The target is a bacterial carrier domain-containing protein, with this sequence: MLEQIIKNYLVNTKGKDPALFEDPTLQVSALGLDSLDMVEMLFEIEDRCGFQLPDPTRYPQMSFRDMLADIEAAIREHNNGELPELSLEENK

The starting binder is an antibody Fv, numbered sequentially along each chain: VH: EVQLVESGGGLIQPGGSLRLSCAASGFTLSDNYMSWVRQAPGKGLEWVSVIIYPSLSLYADSVKGRFTISRDNSKNTLYLQMNSLRAEDTAVYYCARNVLPGRPLVWGQGTTVTVSS VL: DIQLTQSPSFLSASVGDRVTITCRASQGNSKFLAWYQQKPGKAPKLLIYAADNLESGVPSRFSGSGSGTEFTLTISSLQPEDFATYYCLHFSPLLTFGLGTKVEIK

Co-folded model of the target and the binder:
């Protein structure tokens, strides 16, 4: 769900090869994203969850899996340990 | 009530420096994307800068290297430090809160900066 | 960067007319498109957010529509107080503004 939102953004908007995500050790740095790309990526999730996510500047030093876990932890912290169902559609 | 109040504008000579302030009330400034937007006399709106995180601020090319956006969370105040001012920086400067997507921006009343000899 | 192209840049209309203003985005997302009204000497006022949502307290004669790269602001029956400049705005997370449309009442 969260992972799907991020993958869809990276593939459809940033043109990344879907095969990259078959590697369980994928590093965020291997995605070739600059700081603005990272903020734009998080903005898609923020739109769906309704609050600002933590500073992404440390994520290039993480694996993709660890980044996802960190984002999920931030969402749970805001929602009292709950991970809300995130839609692929826009919030209004 | 949510409010943004800009101050610190004035008349300054080219090459001078000026610091704008934006006092926020009714919300926590650090929980929001905060922007400066300007409008030159008789012209449209132009984005100037945004602070997204303490470690991440972005600038329009026309001001990059000359302007610095910052905030003081203890005073709930946003700043724009403007150095090496030019005549084309003459404008009304607004601070704006961009609440997360799908929410309206909140604007201040603006503060006027005039750069002339 | 997203480019926003507003048209027309200027229009003149009579009270009671239906007015349509167009904003074309080079790319972007309808959920991040908004319309603002600005009167001389005042800060911009939000009319429409997320392409088609009317802001609270804004008269119902204002409406927004559009998707993809084409968006419109419509004033169904122009009133004397609608003399203003109108801007489209896109946020993701940088703010991009159209150049504005100045509406004058005949």
């Amino acid at each position: 769900m969260l992972e799907q939102i991020i993958k869809n953004y990276l593939v459809n908007t940033k043109g990344k090869d879907p095969a990259l995500f078959e590697d369980p050790t994928l590093q965020v740095s291997a995605l070739g994203l600059d700081s603005l790309d990272m903020v734009e990526m998080l903005f898609e999730i923020e739109d769906r969850c309704g609050f600002q996510l933590p500073d992404p500047t440390r994520y290039p030093q993480m694996s993709f899996r660890d980044m996802l876990a960190d984002i999920e932890a931030a969402i749970r912290e805001h929602n009292n340990g709950e991970l809300p169902e995130l839609s692929l559609e826009e919030n209004k | 009530e949510v409010q943004l109040v800009e101050s610190g504008g004035g008349l300054i000579q080219p090459g001078g420096s000026l610091r704008l302030s934006c006092a926020a009330s009714g919300f926590t400034l650090s929980d929001n994307y905060m922007s400066w937007v300007r409008q030159a006399p008789g012209k449209g709106l132009e984005w100037v800068s945004v602070i997204i995180y303490p470690s991440l601020s972005l600038y329009a090319d026309s001001v990059k290297g000359r302007f610095t956006i910052s905030r003081d969370n203890s005073k709930n105040t946003l700043y724009l430090q403007m150095n090496s001012l030019r005549a084309e920086d003459t404008a009304v400067y607004y601070c704006a809160r961009n609440v997360l997507p799908g929410r309206p921006l909140v604007w201040g009343q603006g503060t006027t900066v005039t750069v002339s000899s | 960067d997203i480019q926003l192209t507003q048209s027309p840049s200027f229009l003149s209309a009579s009270v009671g007319d239906r007015v349509t203003i167009t904003c074309r985005a080079s790319q972007g997302n309808s959920k991040f498109l908004a319309w603002y009204q600005q009167k001389p000497g005042k800060a911009p006022k939000l009319l429409i957010y997320a392409a088609d949502n009317l802001e609270s307290g804004v008269p119902s004669r204002f409406s927004g529509s559009g998707s993809g790269t084409e968006f419109t602001l419509t004033i169904s029956s122009l009133q004397p107080e609608d003399f203003a400049t109108y801007y489209c705005l896109h946020f993701s997370p940088l703010l991009t503004f159209g150049l504005g449309t100045k509406v004058e009442i005949k």

The site centres on a helical stretch of the target, where hydrophobic Leu36, Val39 and Phe43 sit beside acidic Glu44, Glu46 and Asp47. At the start, both antibody chains meet this stretch. The heavy chain also covers the target's Gly50 to Pro56 loop, while the light chain reaches its tail, which ends at Lys92. All structures and outcomes here are computed, with no experimental confirmation.

## Heavy-chain Y33H

Suppose we swap in Y33H, in CDR-H1. Would that be an upgrade for binding? No, the prediction is a downgrade. Heavy-chain Tyr33 rests against target Phe43 and Gln52 and hydrogen-bonds to Glu46. The histidine candidate cannot be placed reliably on the target, so its contacts offer no explanation.

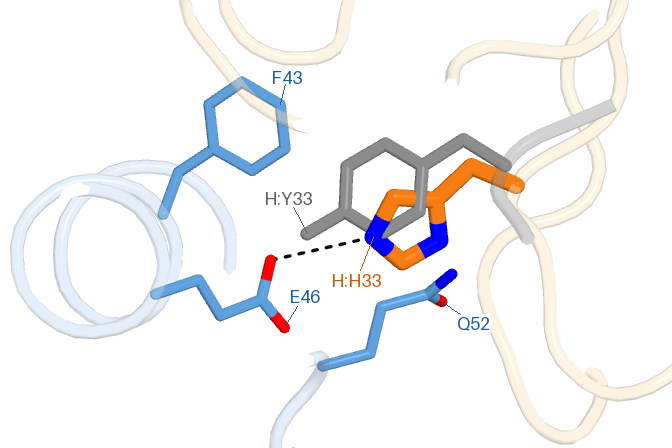
Heavy-chain Y33H, with the old side chain gray, the new one orange, and target Phe43, Glu46 and Gln52 blue. These views use one predicted model apiece and draw its polar contacts as dashes; a bond that most other predictions lack is treated as absent in the text.

## Heavy-chain N98Y

Would N98Y, in CDR-H3, make a stronger or a weaker candidate? Stronger, the prediction says, and it becomes the best design so far. The asparagine has no consistent partner, whereas tyrosine reaches target Phe43, plausibly burying more of that ring. Heavy-chain Gly102 also gains a backbone hydrogen bond to target Asp47, although heavy-chain Leu56 leaves target Val39.

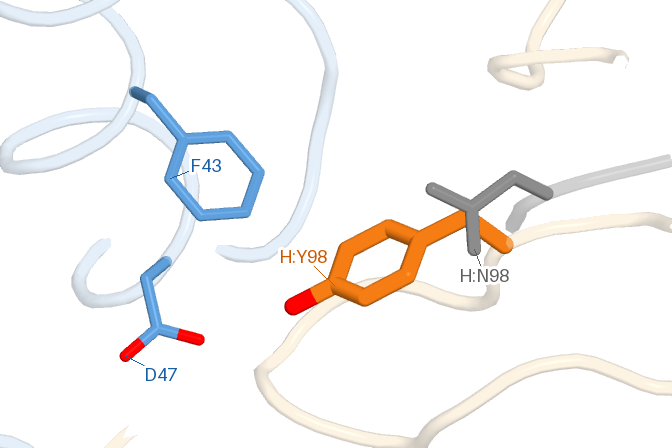
Heavy-chain N98Y with target Phe43 and Asp47.

## Light-chain N53K

How does N53K, in CDR-L2, affect recognition of the target? Predicted recognition looks essentially the same, so asparagine stays. Neither side chain holds a lasting contact. Even against an acidic target, a positive charge apparently adds little without a partner.

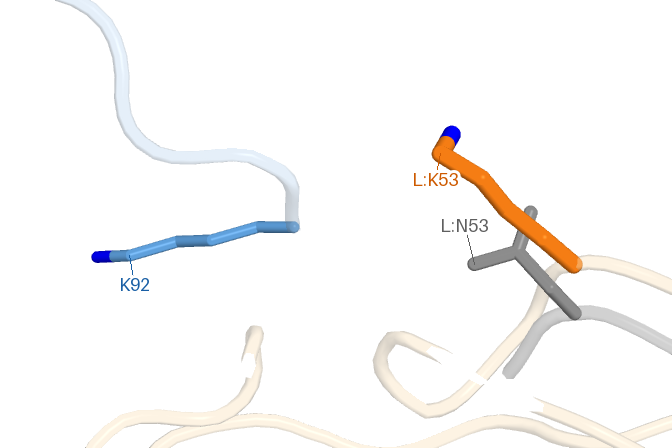
Light-chain N53K with target Lys92.

## Heavy-chain I52R and Y98F, light-chain L94F

Might this combination bind more poorly? Yes, poorer binding is expected, and it is dropped. In CDR-H2, heavy-chain Arg52 still hydrogen-bonds to target Gln52, but gives up isoleucine's backbone bond there and its hydrophobic contact with Val39. Heavy-chain Phe98 and light-chain Phe94 keep their respective target partners, Phe43 and Leu36, while heavy-chain Gly102 loses its bond to target Asp47. Arginine is a plausible culprit, but the substitutions are not separated.

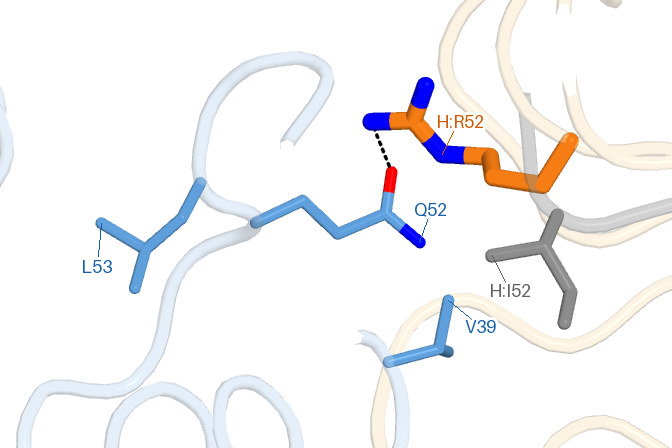
Heavy-chain I52R with target Val39, Gln52 and Leu53.

## Heavy-chain N32Q

What is the impact of N32Q, in CDR-H1, on binding strength? Computed strength is unaffected, and asparagine remains. Both amides only graze target Gln52, so the extra length seems to reach nothing useful.

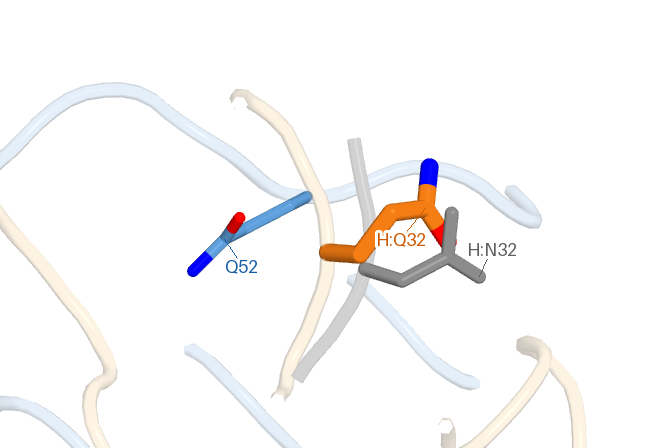
Heavy-chain N32Q with target Gln52.

## Heavy-chain Y33N

Suppose Y33N goes in. Is that an upgrade? No, it is a predicted downgrade. The small asparagine merely brushes target Gln52, losing tyrosine's packing against Phe43 and its hydrogen bond to Glu46. The disruption appears to spread, since heavy-chain Ile52 and Tyr53 also lose hydrogen bonds to the target loop.

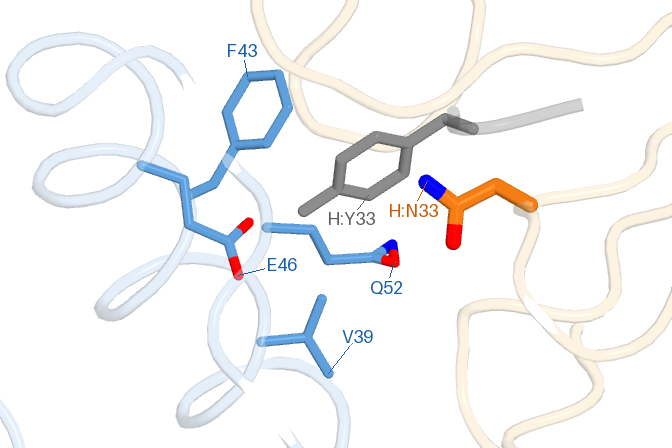
Heavy-chain Y33N with target Val39, Phe43, Glu46 and Gln52.

## Heavy-chain L58F

Is the L58F candidate a stronger or a weaker binder? Stronger, as modelled, and the substitution is carried forward. At this CDR-H2 position, leucine hardly reaches target Leu36, while phenylalanine lies against both Ser35 and Leu36. The broader ring probably covers helix surface that leucine leaves open.

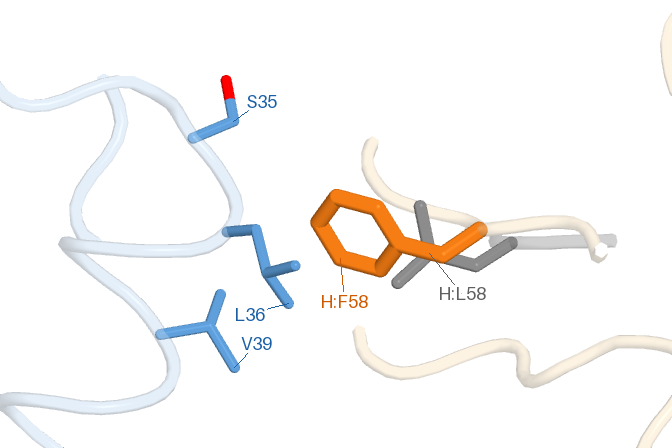
Heavy-chain L58F with target Ser35, Leu36 and Val39.

## Heavy-chain Y53S

What does Y53S, in CDR-H2, do to recognition? It looks essentially the same in the prediction, so tyrosine stays. Tyrosine lies along target Pro54, Asp55 and Pro56 and hydrogen-bonds to the loop's backbone. Serine instead hydrogen-bonds to Asp55, and light-chain Asp52 gains a salt bridge to target Lys92. These gains may offset the missing ring.

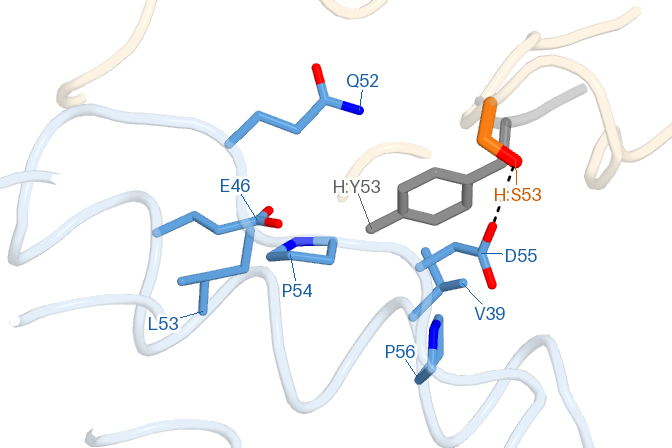
Heavy-chain Y53S with the target loop from Gln52 to Pro56.

## Heavy-chain I52V

Might I52V weaken binding? No, similar binding is expected, and the best design so far is unchanged. Valine is smaller but also branched and hydrophobic, and it preserves both the contact with target Val39 and the backbone hydrogen bond to Gln52.

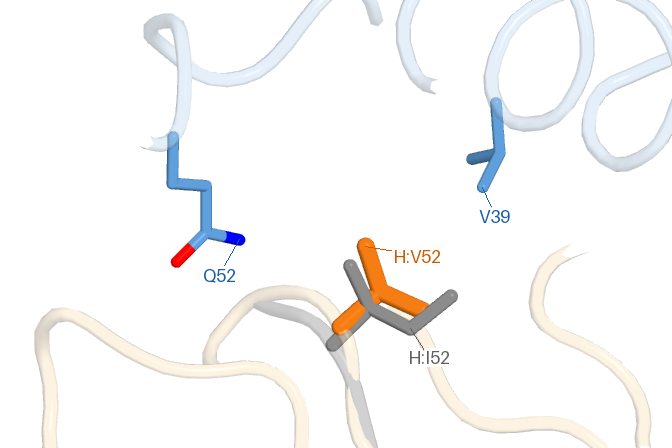
Heavy-chain I52V with target Val39 and Gln52.

## Heavy-chain G102S

How does binding strength respond to G102S, in CDR-H3? Predicted strength increases, giving a new best design so far. Glycine now only skims target Asp47, whereas serine makes a backbone hydrogen bond to it. Serine is less flexible and may steady the loop. Elsewhere, heavy-chain Asn32 gains a backbone bond to target Gln52, and heavy-chain Tyr33 reaches target Val39.

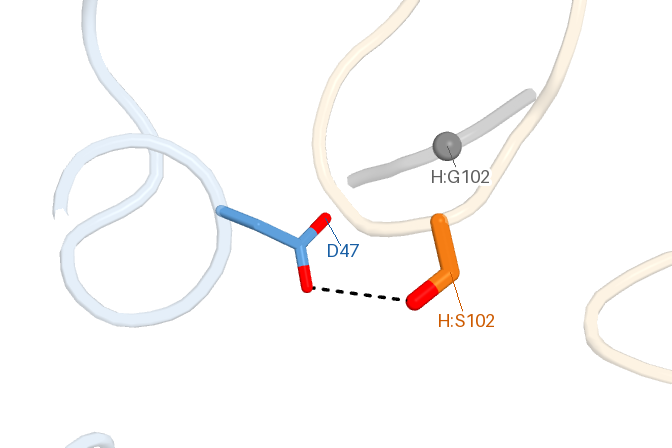
Heavy-chain G102S with target Asp47.

## Light-chain F32R

Would swapping in F32R, in CDR-L1, be an upgrade? No, the prediction is more of a wash, and phenylalanine stays. Its ring leans on target Phe43 and Asp47. Arginine keeps the Phe43 contact and forms salt bridges to target Glu44 and Asp47, but light-chain Lys31 loses its bridges to those same acids. One positive residue seems simply to replace another.

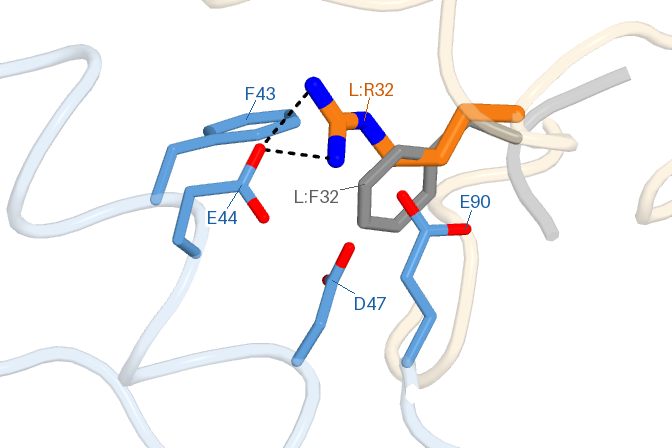
Light-chain F32R with target Phe43, Glu44, Asp47 and Glu90.

## Heavy-chain Y33F

Would Y33F give a stronger or a weaker candidate? Far weaker, by prediction. Phenylalanine still meets target Phe43 and Gln52, but has no hydroxyl to hydrogen-bond with Glu46, and the Val39 contact disappears too. Heavy-chain Asn32 and Tyr53 also lose bonds to the target loop. Since only the hydroxyl is removed, it probably helps hold this whole region in register.

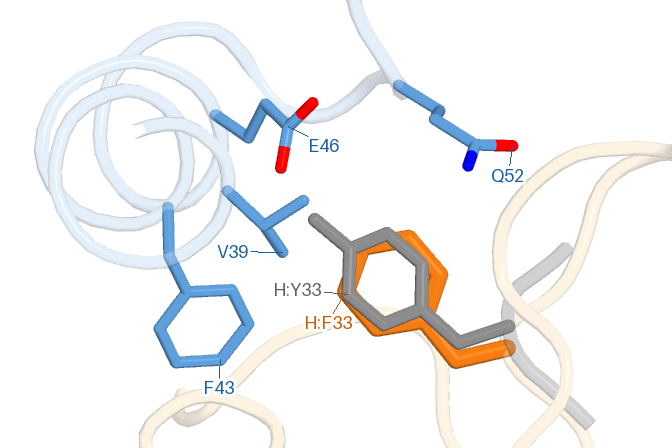
Heavy-chain Y33F with target Val39, Phe43, Glu46 and Gln52.

## Heavy-chain Y53F

How well does the binder recognise the target with Y53F? Modelled recognition is about the same, and the substitution is not kept. The hydrogen bonds to the backbone of target Leu53 and Pro54 vanish, but the ring still covers Pro54 through Pro56, and heavy-chain Leu56 picks up target Pro56. This hydroxyl appears dispensable, so a hydrogen bond in a structure need not be an important one.

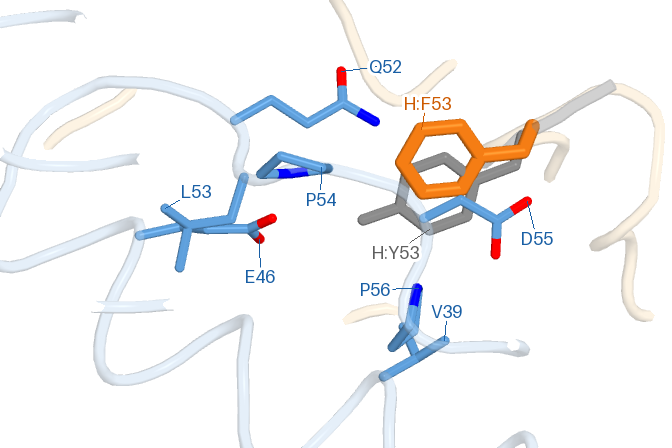
Heavy-chain Y53F with the target loop from Gln52 to Pro56.

## Heavy-chain Y33R, F58L and S102G

Might these substitutions together bind more poorly? Yes, poorer binding is expected, and none is kept. Heavy-chain Arg33 replaces the hydrogen bond to target Glu46 with a salt bridge but loses Val39. Heavy-chain Leu58 retreats to a glancing touch on target Leu36, and heavy-chain Gly102 lets go of target Asp47. Because two earlier gains are undone at once, arginine's own effect is unclear.

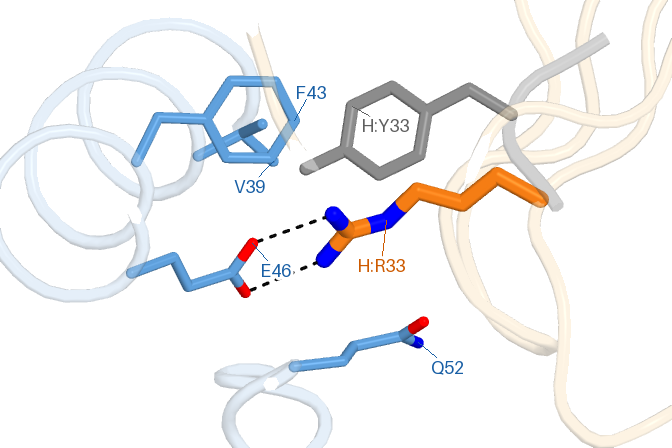
Heavy-chain Y33R with target Val39, Phe43, Glu46 and Gln52.

## Heavy-chain I52V and L56I, light-chain K31R

What is this trio's impact on binding strength? Computed strength increases, and all three are carried forward. Heavy-chain Val52 retains isoleucine's contacts. Heavy-chain Ile56 touches target Val39, Pro56 and Thr57, where leucine meets only Thr57. Light-chain Arg31 keeps lysine's salt bridge to target Asp47, loses the one to Glu44, and settles against Glu90 and the like-charged Arg48. Since I52V alone makes little difference earlier, the other substitutions are likelier contributors, though neither is isolated.

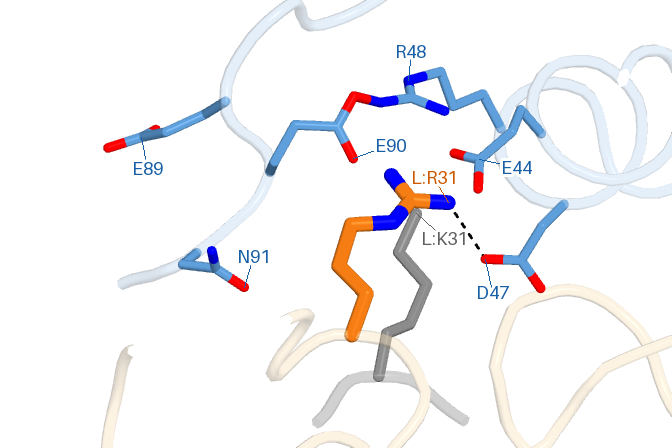
Light-chain K31R with target Glu44, Asp47, Arg48 and Glu90.

## Heavy-chain L100P

Suppose CDR-H3 takes L100P. Would that be an upgrade? No, a downgrade is predicted, so leucine stays. It spans target Phe43, Glu46, Asp47, Gly50 and Phe51, where helix turns into loop. Compact, rigid proline retains only Gly50. New hydrogen bonds elsewhere, including heavy-chain Tyr98 to target Asp47, apparently cannot repay the lost packing.

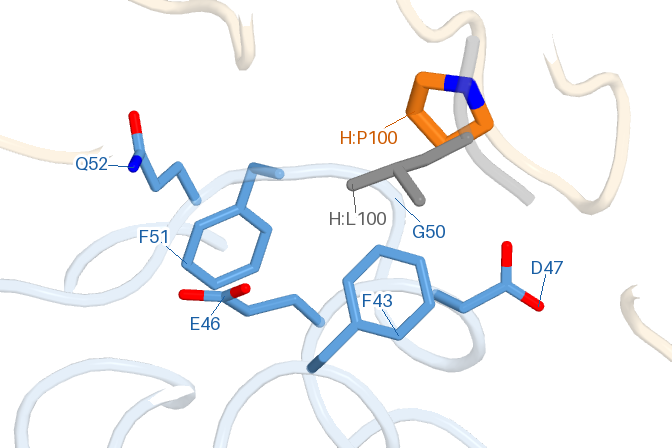
Heavy-chain L100P with target Phe43, Glu46, Asp47, Gly50 and Phe51.

## Heavy-chain Y98R, light-chain S30Q and A50F

Is this candidate stronger or weaker? Far weaker, the prediction says, and it is set aside. Heavy-chain Arg98 still touches target Phe43, but puts a charge where an aromatic ring was. Light-chain Gln30 loses serine's hydrogen bond to the backbone of target Lys92. Light-chain Phe50 rests on target Asn91, whereas alanine just grazes Lys92. Charge beside a hydrophobic patch or a disturbed grip on the tail could be responsible, but no single substitution can be blamed.

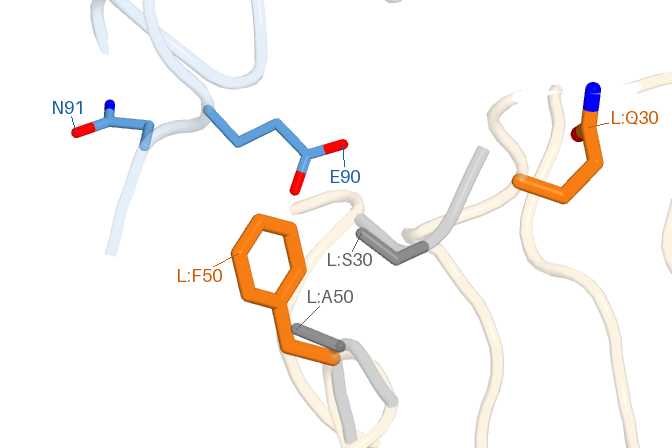
Light-chain S30Q and A50F with target Glu90 and Asn91, the old binder overlaid on the new pose.

## What this target wants

The best design overall carries heavy-chain I52V, L56I, L58F, N98Y and G102S, plus light-chain K31R. It is predicted to bind far better than the start, with a confidently modelled interface.

Its sequence is: VH: EVQLVESGGGLIQPGGSLRLSCAASGFTLSDNYMSWVRQAPGKGLEWVSVIVYPSISFYADSVKGRFTISRDNSKNTLYLQMNSLRAEDTAVYYCARYVLPSRPLVWGQGTTVTVSS VL: DIQLTQSPSFLSASVGDRVTITCRASQGNSRFLAWYQQKPGKAPKLLIYAADNLESGVPSRFSGSGSGTEFTLTISSLQPEDFATYYCLHFSPLLTFGLGTKVEIK

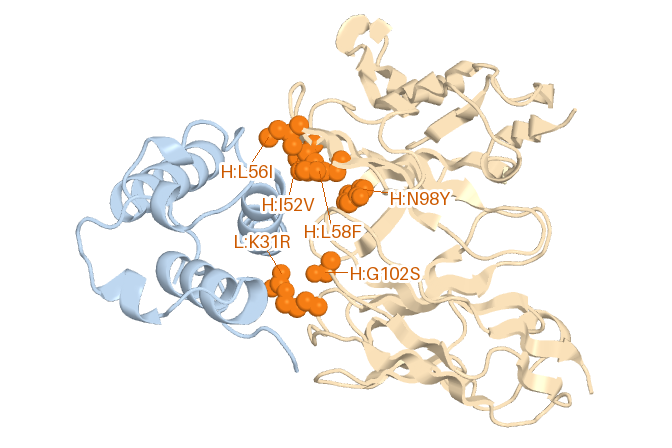
The final complex, with the target pale blue, the binder pale orange, and side chains that differ from the start as orange spheres.

The predictions favor hydrophobic cover for the target helix: aromatic rings at heavy-chain 98 and 58, against target Phe43 and Leu36, and leucine at heavy-chain 100. Branched hydrophobic residues at heavy-chain 52 and 56 suit target Val39, though their individual benefit is unproven.

They also favor well-placed polar anchors. Heavy-chain Tyr33 is the clearest, offering a ring to target Phe43 and a hydroxyl to Glu46. Target Asp47 is held by serine at heavy-chain 102 and a positive side chain at light-chain 31. Heavy-chain 53 is more forgiving, accepting serine or phenylalanine.

On these predictions, avoid replacing heavy-chain Tyr33 or putting proline at heavy-chain 100. Be wary of arginine at heavy-chain 52 or 98, although it appears there only in combinations, and expect little from a charge that has no partner or merely takes over its neighbour's.